Biochemist: The target is large ribosomal subunit protein mL49 from Tuber, possibly just one domain of it: MLPTTNCYIVQRKIEPLPYFVHRTENNNFPVYQEYKAGGNKLQTRIRRVEGNLQFLRDQIESALRMEKGQVKISSLAGHVIVKGRRRDEIVRFLSDLGF

The starting binder is a nanobody, numbered sequentially along its chain: QVQLQESGGGLVQAGGSLRLSCAASGTNLYLYNAGWYRQAPGKEREFVATILFVGRTEYADSVKGRFTISRDNAKNTVYLQMNSLKPEDTAVYYCAVESILRPGETYWGQGTQVTVSS

Co-folded model of the target and the binder:
């Protein structure tokens, strides 16, 4: 499936991924900055993830050069949770991958 | 097949400047974290600079303020601008990239010699 605005954006071929991140009904990335009690628990949540969440977690750890344990999966909700204020970086990451 | 080709090395006097280039083929470099490493004779390879997929740059303390890493995605090339060179910067410089699409997948260039004379 070619989810591009121009019929042939073939110069930016993206290999198939074992997950998909669905945009919201308003065509926005489902990436939310959250503030938890204690002040040290700023985190960024990626919602609407289908498929292999572990793969997405590993990609984000690499792309943002985060230490292990700083990106977590909420298995019940199907979310990926990233330590810190990372919304802009994560949105850029998803956009550059073609979501 | 991903290939990296470094260029821009050579002999330069202390205080001089060089610009290294790392041109990639077989992939789109913007889908990678990219970096420069160097190895002097008899020493272990050491980190110099990196430019992450998300745009953030990081530098070794020994080069901070003197070296600048950058990326031109249209030319599929990563650069290392080296200013105020010192004899201690003499080494073979290697370009390396780490895949965002396939975490853990890393490619290395063959290296370019930089020699800084006093």
């Amino acid at each position: 499936m070619l989810p591009t605005t121009n019929c042939y954006i073939v110069q930016r071929k993206i290999e198939p991924l074992p997950y998909f991140v669905h945009r919201t009904e308003n065509n926005n990335f489902p990436v939310y900055q959250e503030y938890k009690a204690g002040g040290n628990k700023l985190q960024t949540r990626i919602r609407r993830v289908e498929g292999n969440l572990q793969f997405l977690r590993d990609q984000i750890e690499s792309a943002l050069r985060m230490e292990k344990g700083q990106v977590k999966i909420s298995s019940l909700a199907g979310h990926v949770i990233v330590k810190g204020r990372r919304r802009d970086e994560i949105v850029r990451f998803l956009s550059d991958l073609g979501f | 097949q991903v290939q990296l080709q470094e260029s821009g090395g050579g002999l330069v006097q202390a205080g001089g400047s060089l610009r290294l280039s790392c041109a990639a083929s077989g992939t789109n470099l913007y889908l990678y974290n990219a970096g420069w490493y160097r190895q002097a004779p008899g020493k272990e390879r050491e980190f110099v600079a990196t430019i992450l997929f998300v745009g953030r740059t990081e530098y070794a303390d020994s080069v901070k303020g003197r070296f600048t890493i950058s990326r031109d995605n249209a030319k599929n090339t990563v650069y290392l601008q080296m200013n105020s060179l010192k004899p201690e910067d003499t080494a073979v410089y290697y370009c390396a990239v780490e895949s965002i699409l396939r975490p853990g997948e890393t490619y290395w260039g063959q290296g370019t010699q930089v020699t800084v004379s006093s």

All structures and binding effects here are computed predictions, not experimental findings.

Is the L101Y candidate worth synthesizing if I want tighter binding?

Structural biologist: Probably not; predicted binding looks unchanged. In the binder's CDR3, L101 rests against target E15. Tyrosine also reaches I14 and L17 in that target loop and hydrogen-bonds to the E15 backbone. The extra contacts bring no clear benefit, so the starting design remains the parent.

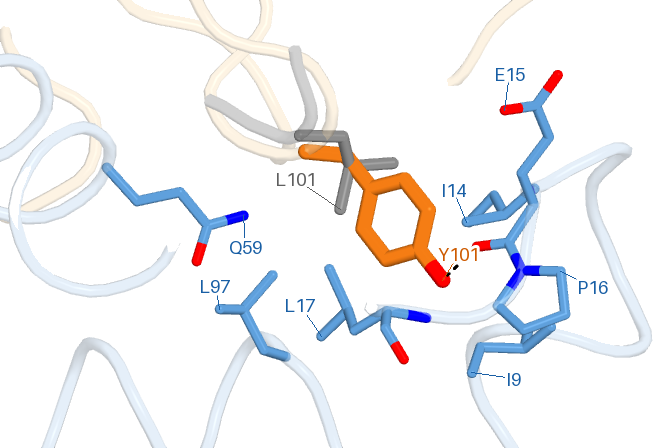
L101Y near target I14, E15 and L17, with the old side chain gray, the new one orange and target residues blue. These views use one predicted model apiece and draw its polar contacts as dashes; the description keeps to bonds found in a majority of the models.

Biochemist: Does E58D make the nanobody bind better?

Structural biologist: No, it is predicted to bind worse. Binder E58, in CDR2, only grazes target R65, and with aspartate the complex cannot be placed reliably. The charge is the same, so the shorter reach may matter, though so faint a contact explains little.

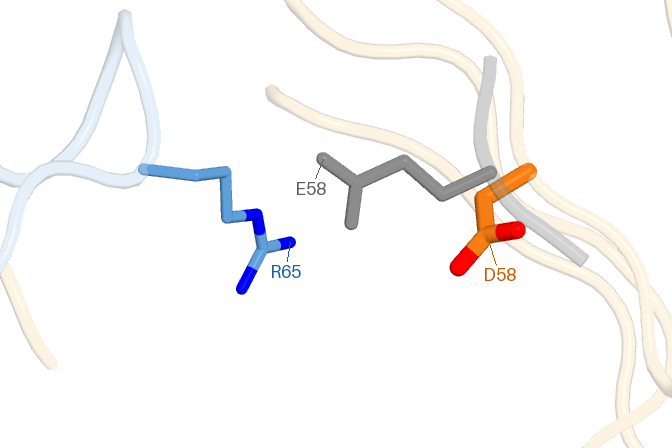
E58D beside target R65.

Biochemist: True or false: R56H+E98Q would boost affinity.

Structural biologist: False; predicted affinity goes down. In CDR2, R56 forms a salt bridge with target E89 and a hydrogen bond to the L64 backbone, despite the like charge of target R86 nearby. Binder E98, in CDR3, just brushes target S62. The candidate has no dependable binding geometry. Losing the salt bridge is a plausible cause, but the two substitutions cannot be separated here.

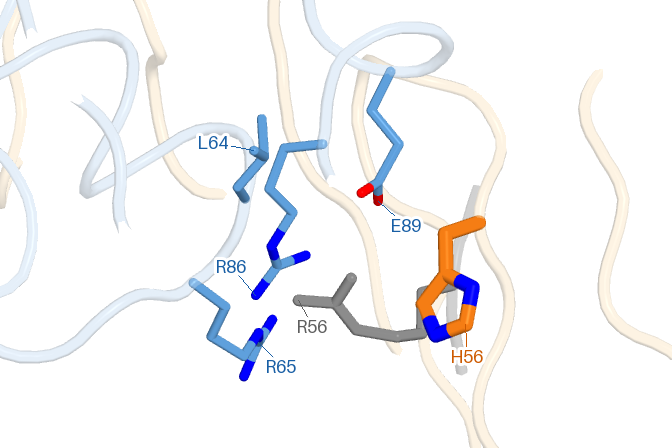
R56H with target L64, R65, R86 and E89.

Biochemist: Would L52Q be worth making?

Structural biologist: No, it is expected to bind far worse. L52 in CDR2 lies against target L64 and R65, and with glutamine the predicted placement becomes uncertain. A polar amide is presumably a poor partner for a leucine and the hydrocarbon stem of an arginine.

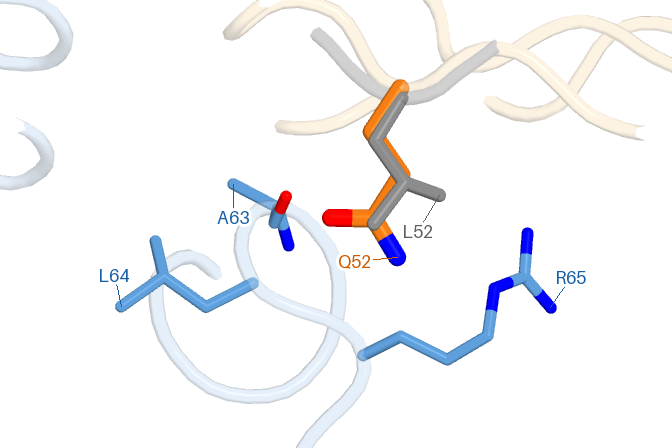
L52Q laid onto the parent's pose, near target A63, L64 and R65.

Biochemist: Does L52F improve binding?

Structural biologist: No, predicted binding is weaker, though the drop is smaller than with glutamine. Phenylalanine keeps a nonpolar group where leucine meets target L64 and R65, yet it also leaves the arrangement unresolved. I infer that this spot needs leucine's size and shape as well as its hydrophobicity.

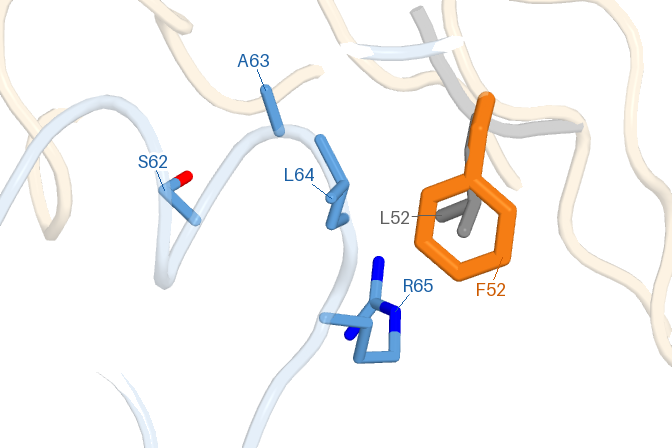
L52F laid onto the parent's pose, near target S62, A63, L64 and R65.

Biochemist: True or false: V54I would raise affinity.

Structural biologist: False; computed affinity stays level. V54 in CDR2 touches target L64 and E89, and its backbone hydrogen-bonds to R92. Isoleucine keeps all that and adds side-chain contact with R92 and F93 on the target helix. There seems to be room for the extra carbon but no reward, so valine stays.

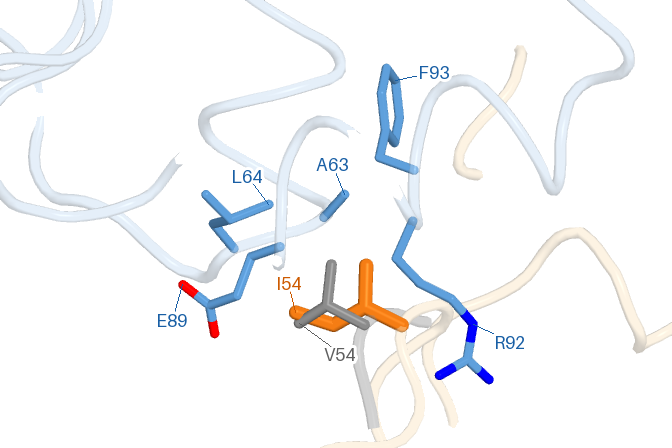
V54I among target L64, E89, R92 and F93.

Biochemist: Is R56N worth synthesizing?

Structural biologist: No, it is predicted to bind worse, and no trustworthy complex emerges. Asparagine is neutral and short, so it cannot replace arginine's salt bridge to target E89 and may not reach the L64 backbone. With R56 changed alone, this suggests those interactions outweigh any repulsion from target R86.

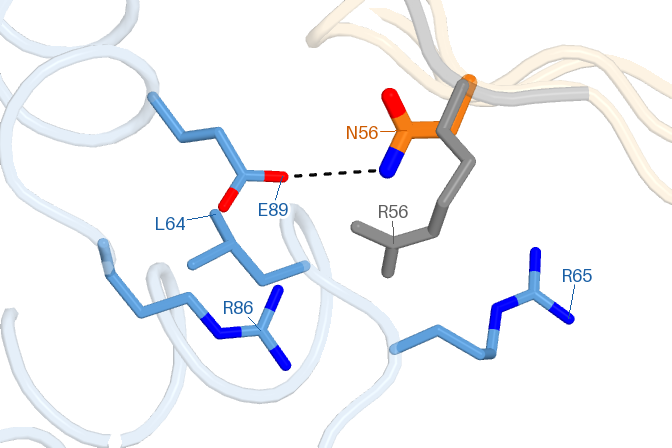
R56N with target L64, R65, R86 and E89.

Biochemist: Does S99D help the nanobody bind?

Structural biologist: Yes, predicted binding goes up. S99 in CDR3 makes only glancing contact with target S62, whereas aspartate forms a salt bridge with R12 in a target loop. CDR1 gains too: Y30 hydrogen-bonds to target D96, Y32 leans on R12, and N33 hydrogen-bonds to the A63 backbone. The new charge pair may settle the neighboring loops. This candidate becomes the parent.

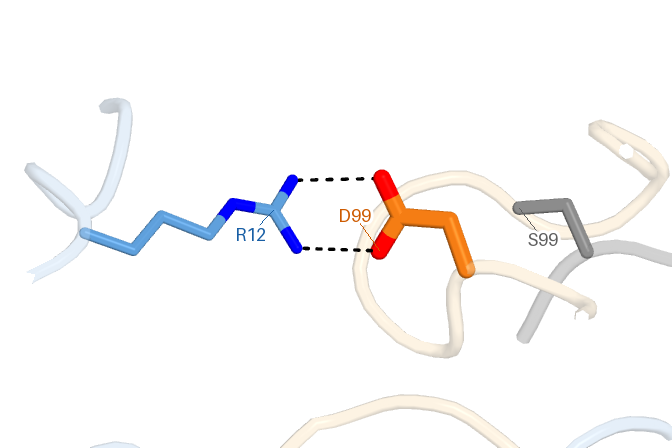
S99D beside target R12.

Biochemist: True or false: I100L would strengthen binding.

Structural biologist: False; modelled affinity falls. I100 in CDR3 sits against target A63 and F93, with a backbone hydrogen bond to Q59. Leucine keeps these and adds S62, but binder Y32 loses target R12, and binder N33 loses both its contact and its hydrogen bond with A63. Moving the side-chain branch may be enough to disturb CDR1.

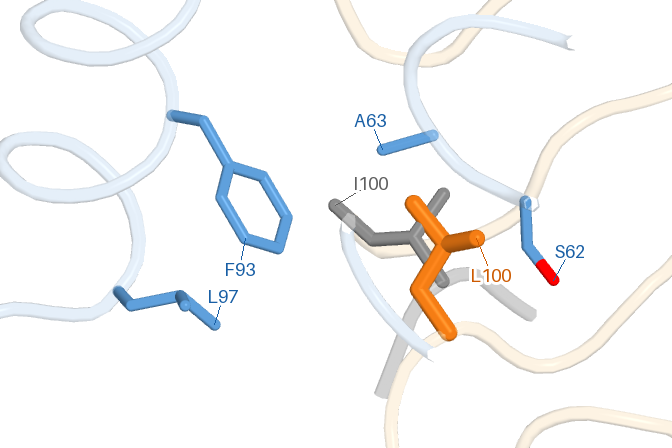
I100L among target S62, A63, F93 and L97.

Biochemist: Would Y30L be worth making for a tighter binder?

Structural biologist: No, it is expected to bind worse. Y30 in CDR1 lies against target D96 and hydrogen-bonds to it, while leucine makes no lasting contact with the target. Being shorter and lacking a hydroxyl, it seems to offer that acidic side chain little.

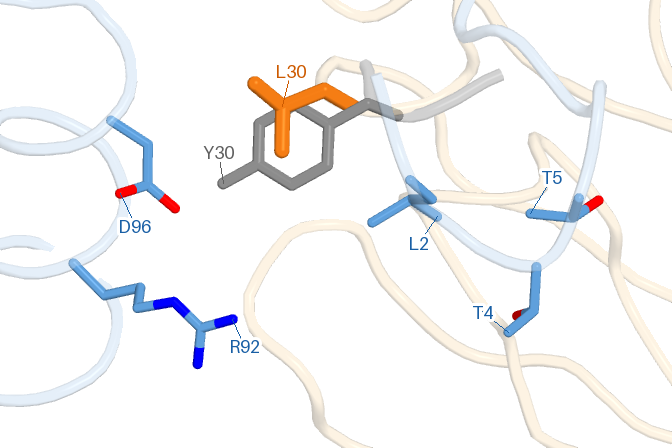
Y30L near target R92 and D96.

Biochemist: Does N33L give better binding?

Structural biologist: No, it is predicted to bind far worse. N33 in CDR1 nestles against target A63 and hydrogen-bonds to the backbone of S62 and A63. With leucine, the docking becomes unreliable. Its side chain is similar in size but cannot hydrogen-bond, which probably leaves those backbone groups without a partner.

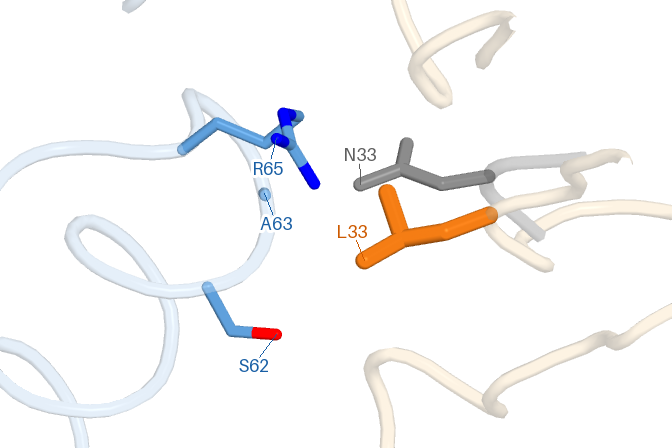
N33L near target S62, A63 and R65.

Biochemist: True or false: F53G would increase affinity.

Structural biologist: False; predicted affinity drops sharply. In this parent, the F53 ring in CDR2 meets target A63 and F93. The glycine candidate finds no convincing fit. Removing the side chain probably leaves a gap and may also make the loop more flexible.

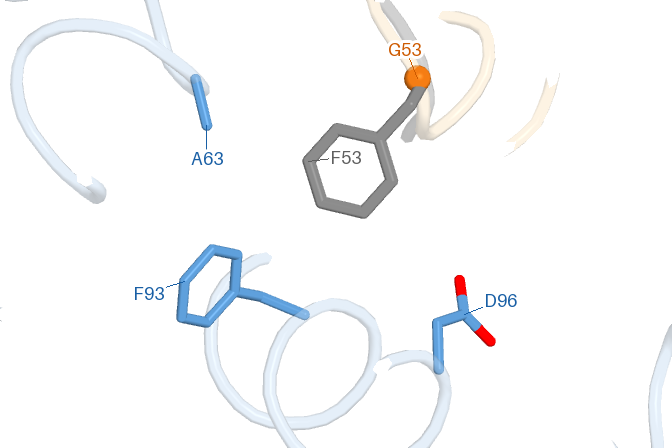
F53G laid onto the parent's pose, near target A63, F93 and D96.

Biochemist: Is T50S worth synthesizing?

Structural biologist: No, its computed binding is weaker. T50 in CDR2 rests on target R65. Serine hydrogen-bonds to that arginine instead, and binder E98 gains a salt bridge to it. However, binder Y32 parts from target R12, and binder N33 loses its hold on A63, as with I100L. The new polar contacts apparently do not make up for those losses and the missing methyl group.

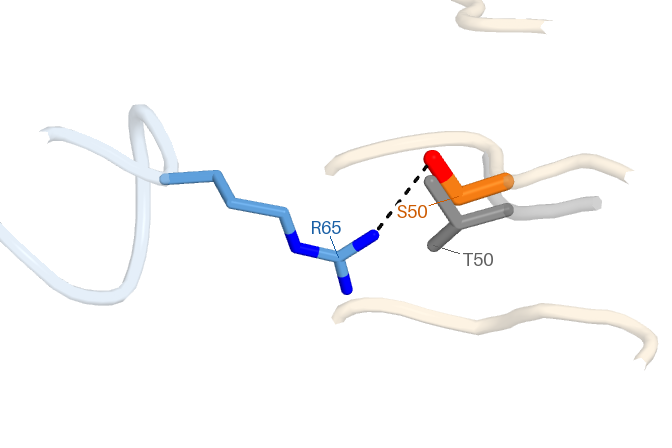
T50S beside target R65.

Biochemist: Does L101V make it bind better?

Structural biologist: Yes, predicted binding goes up a great deal. In the current parent, L101 touches target R12, I14 and L97. Valine gives up I14, keeps the others and makes a backbone hydrogen bond to Q59. Binder F53 gains contact with target L64, although Y32 leaves target R12 and N33 sits less closely on A63, so those losses are not always costly. A compact, beta-branched residue may seat CDR3 better, whereas tyrosine's wider reach brings nothing in the starting design. This is the new parent.

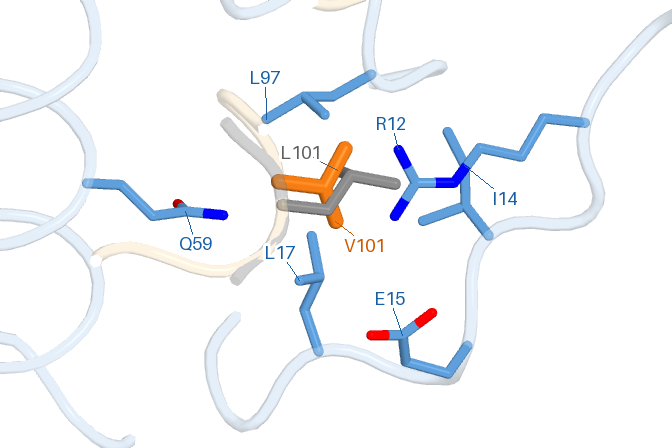
L101V among target R12, I14, Q59 and L97.

Biochemist: True or false: A34L+F53H would boost affinity.

Structural biologist: True, predicted affinity goes up, and both substitutions carry forward. Binder position 34, in CDR1, has no persistent target contact as either residue. Histidine 53 gives up phenylalanine's contacts with target A63, L64 and F93, stays against R92 with the same backbone hydrogen bond, and now touches and hydrogen-bonds to D96. Binder V54 trades contact with target R92 for L64, and binder N28 loses a hydrogen bond to the target V10 backbone. A polar ring plausibly suits this charged stretch of helix, but leucine 34 could be helping from within the nanobody, so neither gets sole credit.

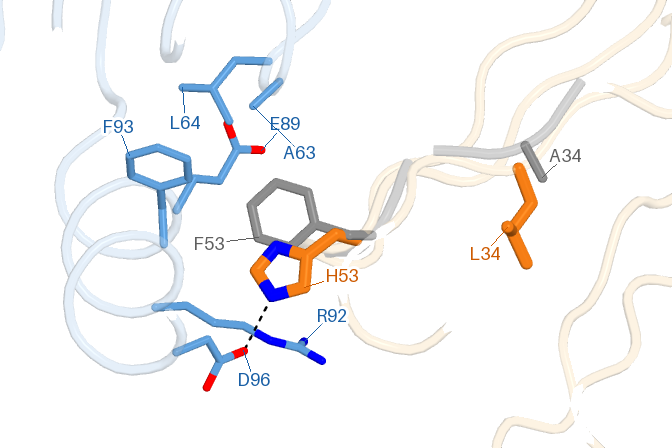
A34L+F53H, with target A63, L64, R92, F93 and D96.

Biochemist: Is Y30F+I100Y worth making?

Structural biologist: No, it is expected to bind far worse. Phenylalanine 30 still touches target D96 but lacks the hydroxyl for the hydrogen bond. Tyrosine 100 keeps isoleucine's contacts with target A63 and F93 and adds S62. The nanobody shifts: its N33 and P103 pick up target S62, while H53 loses side-chain contact with R92. The missing hydroxyl, the added bulk or both could be responsible.

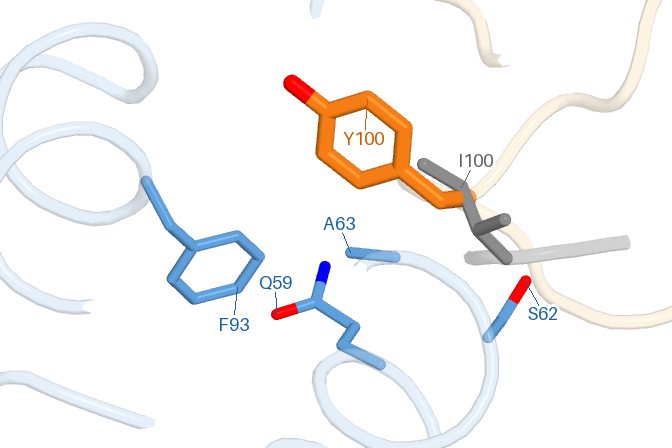
I100Y with target Q59, S62, A63 and F93.

Biochemist: Does N33L+E58D improve binding?

Structural biologist: No, predicted binding is far weaker, with no reliable placement. In this parent, N33 hydrogen-bonds to the target A63 backbone and E58 forms a salt bridge with target R65. Leucine cannot make that hydrogen bond, and aspartate may fall short of the arginine. Each alone lowers predicted binding in an earlier parent, so both may contribute.

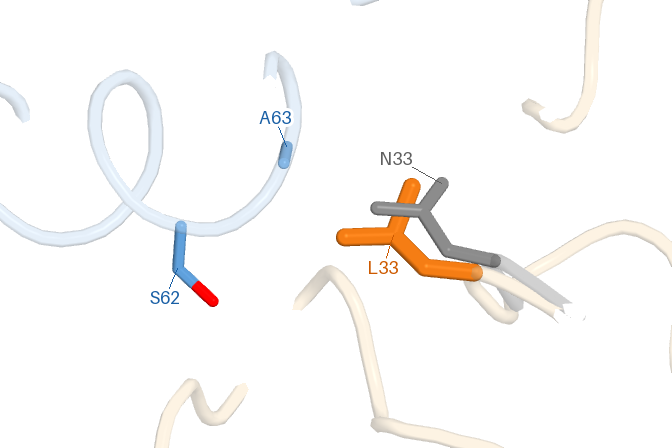
N33L laid onto the parent's pose, near target S62 and A63.

Biochemist: True or false: N28Y+N33I would raise affinity.

Structural biologist: False; computed affinity falls steeply, and the bound arrangement is uncertain. N28 in CDR1 only skims target V10, while N33 supplies the hydrogen bond to the A63 backbone. Isoleucine, like leucine, cannot provide it. That fits the other N33 candidates, though tyrosine 28 may add to the loss.

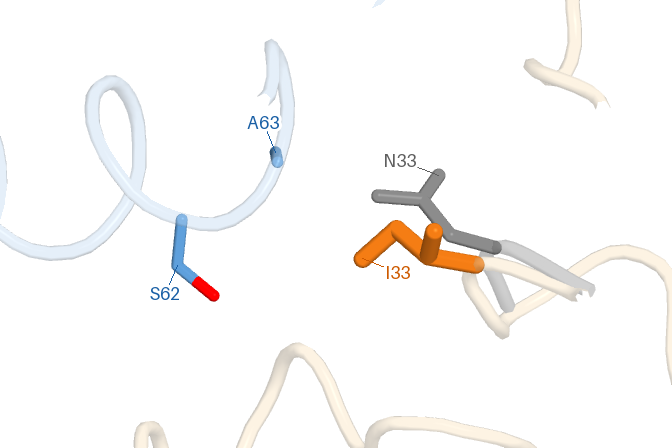
N33I laid onto the parent's pose, near target S62 and A63.

Biochemist: Which design is best overall?

Structural biologist: The one carrying A34L+F53H+S99D+L101V. It is predicted to bind far better than the starting nanobody, and its interface is modelled with confidence.

Its sequence is: QVQLQESGGGLVQAGGSLRLSCAASGTNLYLYNLGWYRQAPGKEREFVATILHVGRTEYADSVKGRFTISRDNAKNTVYLQMNSLKPEDTAVYYCAVEDIVRPGETYWGQGTQVTVSS

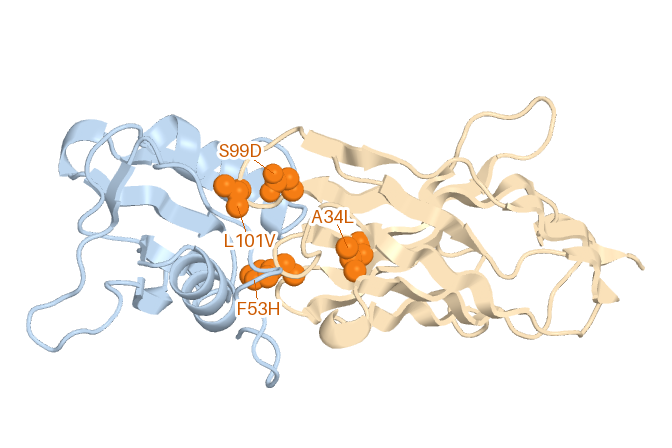
The whole final complex, with the target pale blue, the binder pale orange and side chains that differ from the start as orange spheres.

Biochemist: What does this target want from a binder?

Structural biologist: The predictions favor closely fitting nonpolar side chains surrounded by well-placed polar ones. On the binder, that means leucine at 52 against target L64 and R65, threonine at 50 against R65, isoleucine at 100 against A63 and F93, and a compact valine at 101. Position 54 accepts valine or isoleucine.

They also favor complementary charges: binder D99 with target R12, R56 with E89, and E58 with R65. Binder N33 bonds to the target backbone at A63, and binder Y30 and H53 both bond to D96, though histidine's benefit is seen only alongside L34. In CDR3, R102 pairs with target E15 and P103 covers F55, D58 and Q59, but neither binder position is varied here.

The predictions argue against leucine or isoleucine at binder position 33, glycine at 53, glutamine or phenylalanine at 52, leucine at 30 or 100, and shortening the side chains at 50, 56 or 58. Extra contacts alone are a poor guide, since larger residues at 54 and 101 touch more of the target without improving predicted binding.